# Mutating a minibinder against a bacterial aminotransferase

The binder covers a mixed surface on a bacterial aminotransferase class I/classII domain-containing protein: helices bearing hydrophobic side chains and arginines, with neighbouring loops and strands. All structures and binding outcomes here are computed, not measured.

Target sequence: MSAAAIAIGTAAYRDRDWISRMRLRLTAEAVSLDTVLSEAGLRPIGACPLFRLVETDNAQALFETLAARAILTRPFIENPRWLRFGLPADENAFVRLKEALVHG

Starting binder, 77 residues in three helices: SSLKEKIKSILETALEIYEESDGEDEEDGEEIAVEALKGVFSILGIDPTAFPEMPDPDPAELLAMMQELLDLAEEDS

Co-folded model of the target and the binder:
Amino acid sequence: MSAAAIAIGTAAYRDRDWISRMRLRLTAEAVSLDTVLSEAGLRPIGACPLFRLVETDNAQALFETLAARAILTRPFIENPRWLRFGLPADENAFVRLKEALVHG
Amino acid sequence: SSLKEKIKSILETALEIYEESDGEDEEDGEEIAVEALKGVFSILGIDPTAFPEMPDPDPAELLAMMQELLDLAEEDS
């Protein structure tokens, strides 16, 4: 653990309210992503609030459809059925993602 | 809060180190940036490697995830 990480850890002990609010916000954003993906018929998987993994036979086609609408996802050479979705940047990005998945 | 500001400062420094190392000494700069990012993730209870069947995010992906976190933190203040 670096000196910077140790300094942050020490300060974090004193600012638990901000940490708690940030953790709650990330959880809420991840739930929103889960909802958008599930409503599109996908099955999101993840233990981290920053992304969801989707397994689908259409992963490459989905990647290309979303990329054409300027929505970036992360495909995997290691498993062509995998597509990872990051958190959309804002409410408009969530709406754009939802529309792309419904019509795309 | 002073913790939020310190986290933002460390992340900005990590991003600068990563961007400056992109080229010749990429490995050293990436290690420093990755260590700082992991420290911040740990404080927030986030483990981006928690899905063991998936390859770990590379340093560029970790930085992108941290930038998303910074953006959320700015909206919250």

Each mutant is made from the running best and compared with it. Target residues are labelled as such; all others belong to the binder.

## S42W + L44I + F51L + E53K

S42 grazes target R23, while L44 packs against target M22 and hydrogen-bonds through its backbone to target R23. F51 touches target I45 and L53, and E53 touches target W82. The modelled interface deteriorates sharply. No reliable pose emerges, so no single mutation can be blamed.

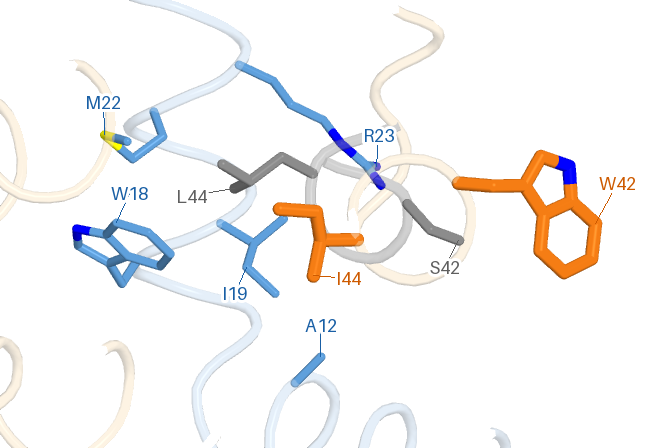
L44I and S42W near target W18, M22 and R23, with old side chains gray, new ones orange and target residues blue. In every panel, a dashed line is a polar contact in that particular model; only those that persist from model to model count as bonds in the text.

## G45I

G45, just after helix 2, brushes target R23. This mutant scores below the starting design and has no dependable pose. Glycine may permit a turn that branched isoleucine strains.

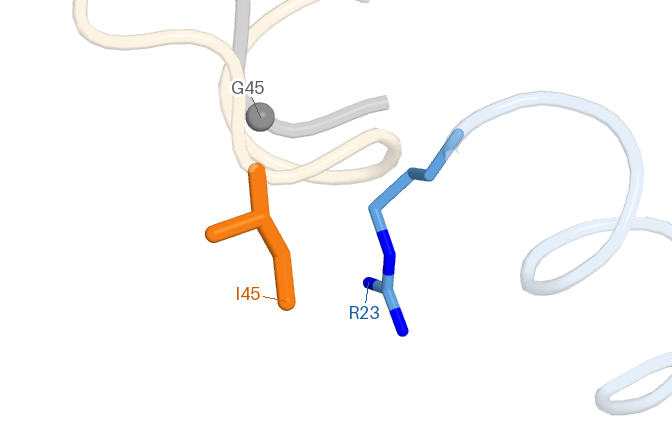
G45I beside target R23.

## D58E

Loop residue D58 has no persistent target contact. The modelled interface is essentially unchanged. Glutamate finds no partner either, and the starting design stays.

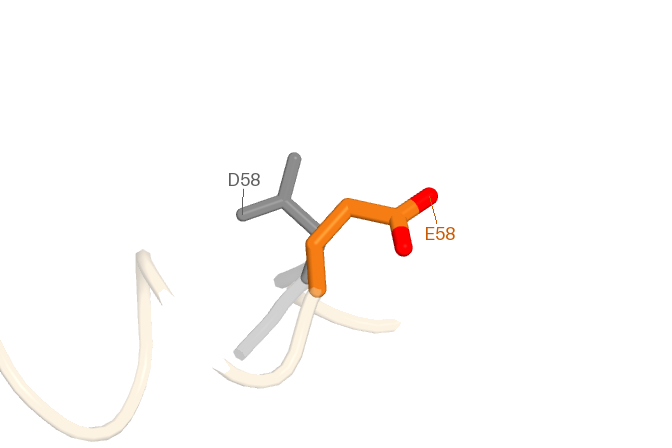
D58E, with no target residue close enough to draw.

## L3E + K4D + M65V + L72V

L3 nestles among target I8, A11, A12, D15, W18 and I19, and K4 lies against target W18. M65 covers target L50 and F51; L72 meets target E29. The mutant scores far below the running best, with no trustworthy pose. Acids near target D15 and shorter hydrophobic side chains could both contribute.

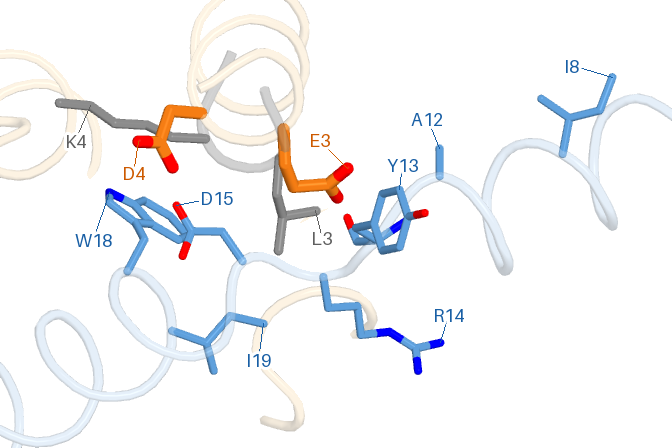
L3E and K4D near target D15, W18 and I19.

## L44M + P57K + E75D

L44 rests on target M22, P57 skims target R84, and E75 forms a salt bridge with target R25. The modelled interface deteriorates greatly. The pose is too uncertain to reveal why.

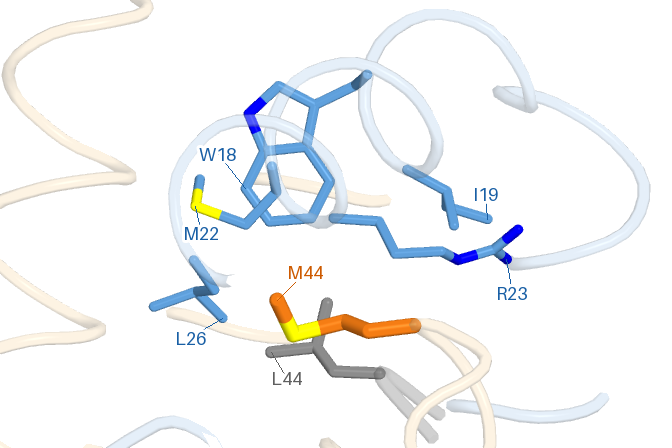
L44M near target W18, M22 and R23.

## I7V + D58E + E68T + S77N

I7 packs against target I8 and W18, and E68 grazes target L50 and L87. Neither D58 nor S77 makes lasting contact. The modelled interface improves greatly, and this mutant becomes the running best.

The binder shifts position. V7 keeps target W18, E58 forms a salt bridge with target R74, T68 packs against target L87, and N77 remains free. Elsewhere, S2 hydrogen-bonds to target D15 and L44 reaches target W18. Since D58E alone changed little, the gain presumably needs one or more of the other mutations.

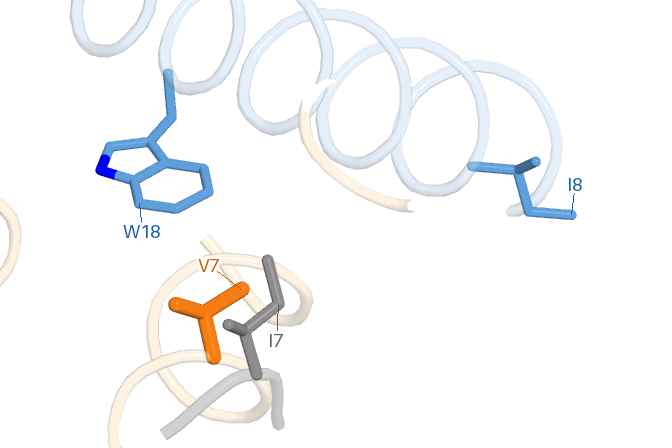
I7V beside target I8 and W18.

## S2K + L44Y + E61L

S2 hydrogen-bonds to target D15, L44 packs against target W18 and M22, and E61 pairs with target R74 and R84. The result falls far below the running best. No credible pose is found, though leucine at 61 plainly cannot form those salt bridges.

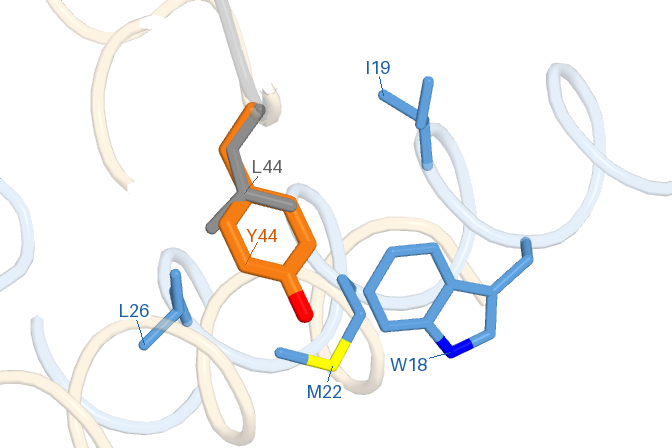
L44Y, laid onto the earlier design's pose, near target W18, M22 and L26.

## D76I

D76, just past helix 3, touches target W18 and forms a salt bridge with target R21. The modelled interface improves, and D76I is carried forward.

Isoleucine packs against target R21, M22 and R25, while its backbone hydrogen-bonds to target W18. A73 also gains target W18, and the N77 backbone bonds to target R21. Arginine has a hydrocarbon stem beneath its charged tip, and covering these stems and the methionine apparently outweighs an exposed salt bridge.

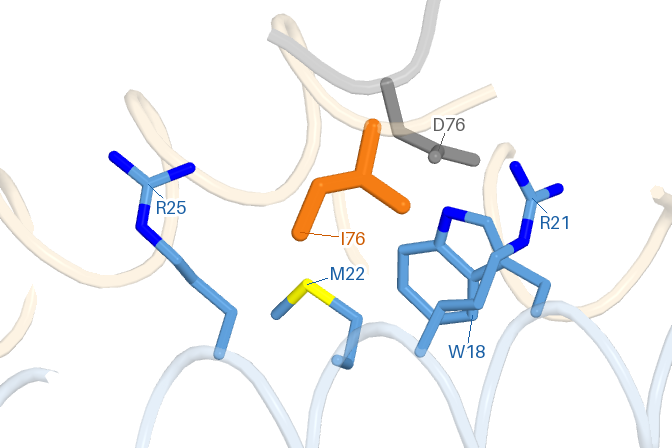
D76I among target W18, R21, M22 and R25.

## K4R + S21A + P55L

K4 leans on target W18, S21 has no regular target contact, and the P55 backbone hydrogen-bonds to target R84. This mutant scores above the running best and replaces it. R4 and L55 keep the same contacts and A21 makes none, so the contacts leave the gain unexplained.

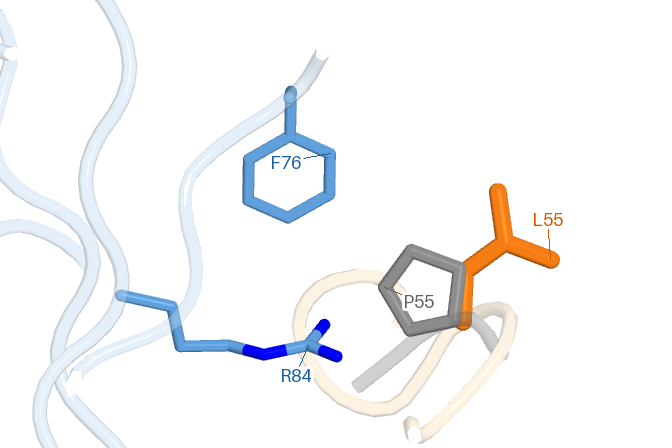
P55L near target F76 and R84.

## I32V + F51L + A64S

I32 makes no stable target contact, F51 now lies on target A47, C48 and P49, and A64 brushes target L72. The modelled interface holds level, and the running best stays. None of the new residues makes steady contact, and E53 loses its hydrogen bonds to the target A47 and C48 backbone. New packing by F41 and A50 on target C48 may compensate.

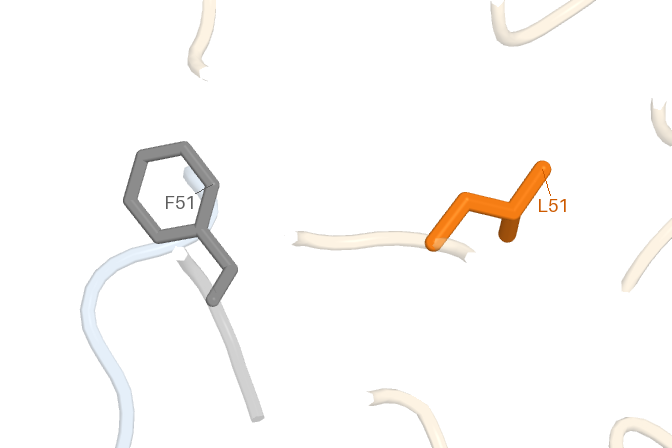
F51L, with the old binder laid onto the new pose and no target residue close enough to draw.

## M65I

M65, in helix 3, covers target L50 and F51. The mutant scores about the same and is not kept. Isoleucine covers the same residues, suggesting that this patch accepts either hydrophobic shape.

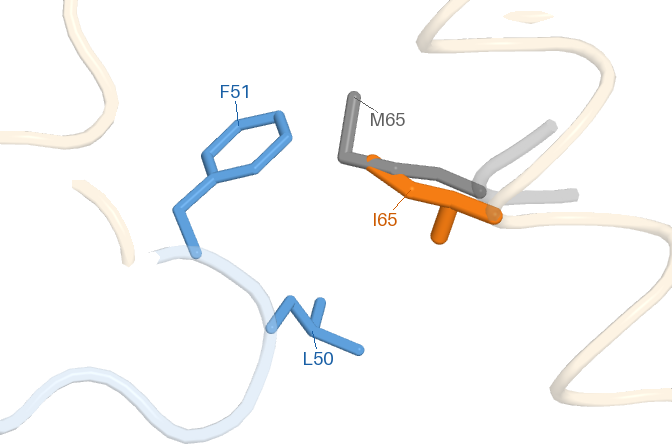
M65I against target L50 and F51.

## L55Q + L72E + A73M

The L55 backbone bonds to target R84, L72 packs against target M22, R25 and L26, and A73 touches target W18. The modelled interface hardly changes, so the running best stands.

Q55 keeps the backbone bond, and M73 adds target M22. E72 takes over the salt bridge to target R25 from E75, but sits near the like charge of target E29. Gains and losses may cancel.

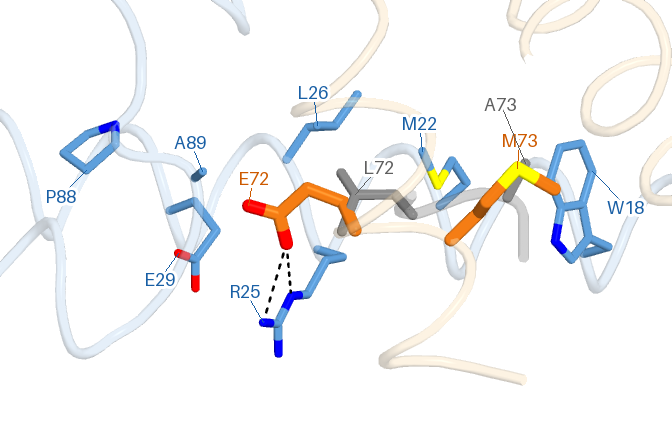
L72E and A73M near target W18, M22, R25, L26 and E29.

## F41Y + I43L + A73Q

F41 packs against target L50, I43 grazes target I19, and A73 meets target W18. The mutant scores far below the running best. Y41 and L43 keep their partners, Q73 moves to target M22, and hydrogen bonds from S1 and S2 to target D15 are lost. Polar groups may be unwelcome on these hydrophobic patches.

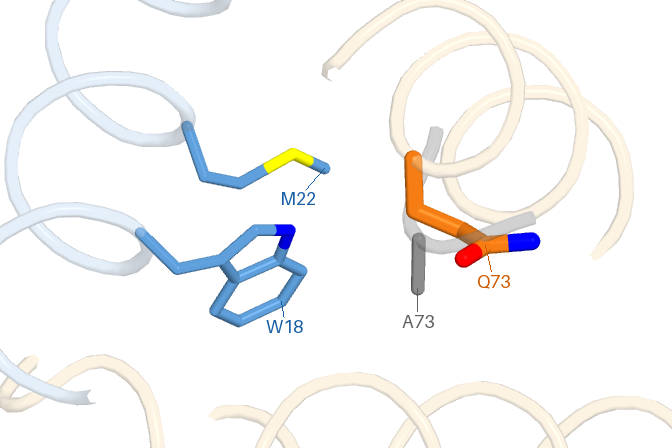
A73Q beside target W18 and M22.

## V7P + G45K + L55V

V7 rests on target W18, while the G45 and L55 backbones bond to target R23 and R84, respectively. The modelled interface deteriorates severely.

Those contacts survive, and P7, K45 and V55 add packing on target D15, R23 and F76, respectively. However, S1 and S2 lose hydrogen bonds to target D15. Proline may distort helix 1, and losing glycine may again strain the turn.

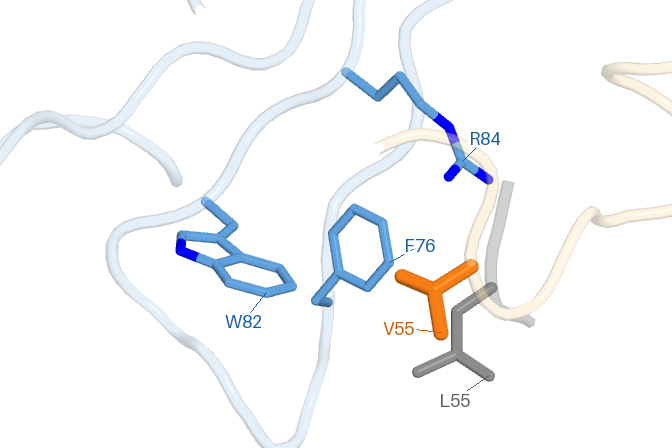
L55V near target F76, W82 and R84.

## R4F + L44Y + E61Q

R4 and L44 both touch target W18, L44 also covers target M22, and E61 pairs with target R74 and R84. This combination scores well below the running best, by a large margin.

F4 keeps target W18, and Y44 extends to target L26. Q61 hydrogen-bonds to target R84 but forms no salt bridge. Lost charge is a plausible cause, although both mutants that neutralize E61 also carry L44Y.

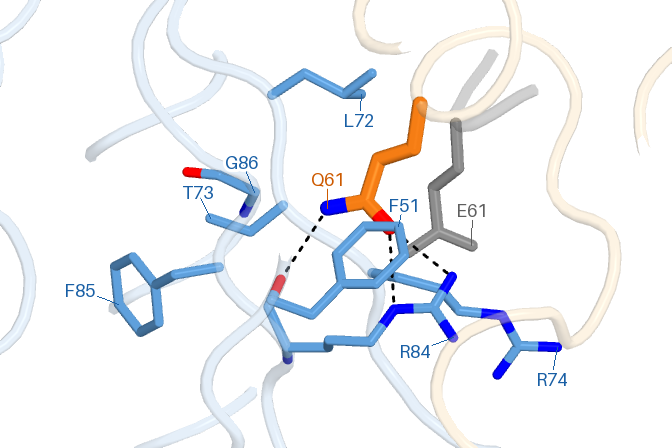
E61Q near target F51, L72, R74 and R84.

## L3Q + F41V + L69F + N77L

L3 packs against target D15 and I19, F41 against target L50, and L69 against target L26 and L50. The N77 backbone bonds to target R21. The modelled interface deteriorates markedly, ending far below the running best.

Q3 leaves target D15 for target W18, and V41 only skims target L50. F69 and L77 preserve their contacts. Weaker hydrophobic packing at 3 and 41 may be responsible.

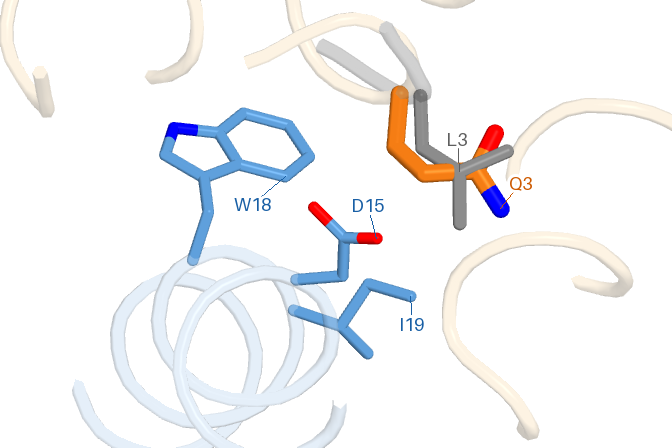
L3Q beside target D15, W18 and I19.

## R4K + E58S + E74K

R4 touches target W18, E58 forms a salt bridge with target R74, and E74 has no steady partner. The mutant scores level with the running best and is not adopted. K4 still touches target W18, K74 stays free, and S58 merely brushes target R74. That salt bridge seems dispensable, perhaps because E61 also pairs with this arginine.

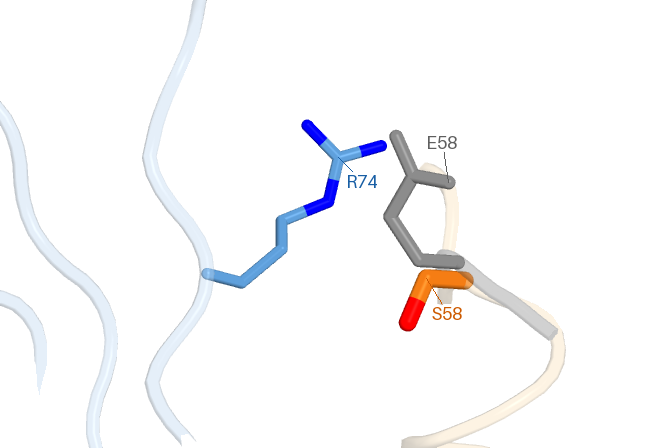
E58S beside target R74.

## What this target wants from a binder

The best design carries K4R + I7V + S21A + P55L + D58E + E68T + D76I + S77N. It scores far above the start, with a confidently predicted interface.

Final sequence: SSLREKVKSILETALEIYEEADGEDEEDGEEIAVEALKGVFSILGIDPTAFPEMLDPEPAELLAMMQTLLDLAEEIN

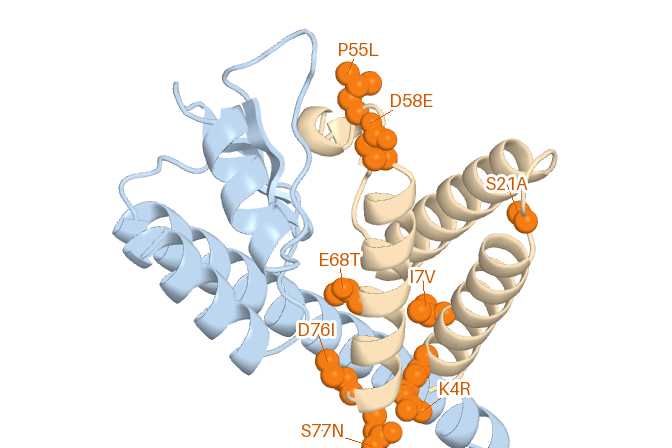
The final complex, target pale blue and binder pale orange, with side chains that differ from the start as orange spheres.

The predictions favor hydrophobic cover for the target helix bearing W18 and M22, supplied by L3, V7, L44, A73 and I76. The clearest evidence is at 76, where isoleucine alone outperforms aspartate despite the nearby arginines. F41, L69 and either methionine or isoleucine at 65 cover the patch around target L50.

The favored polar contacts are S1 and S2 with target D15, and an acid at 61 with target R74 and R84. Positions 58 and 72 appear more tolerant, as does the choice of lysine or arginine at 4.

The predictions argue against replacing G45 with a bulky residue. They also discourage changing L44, placing polar residues at 3, putting proline in helix 1 and neutralizing E61, although these warnings rest on combined mutations.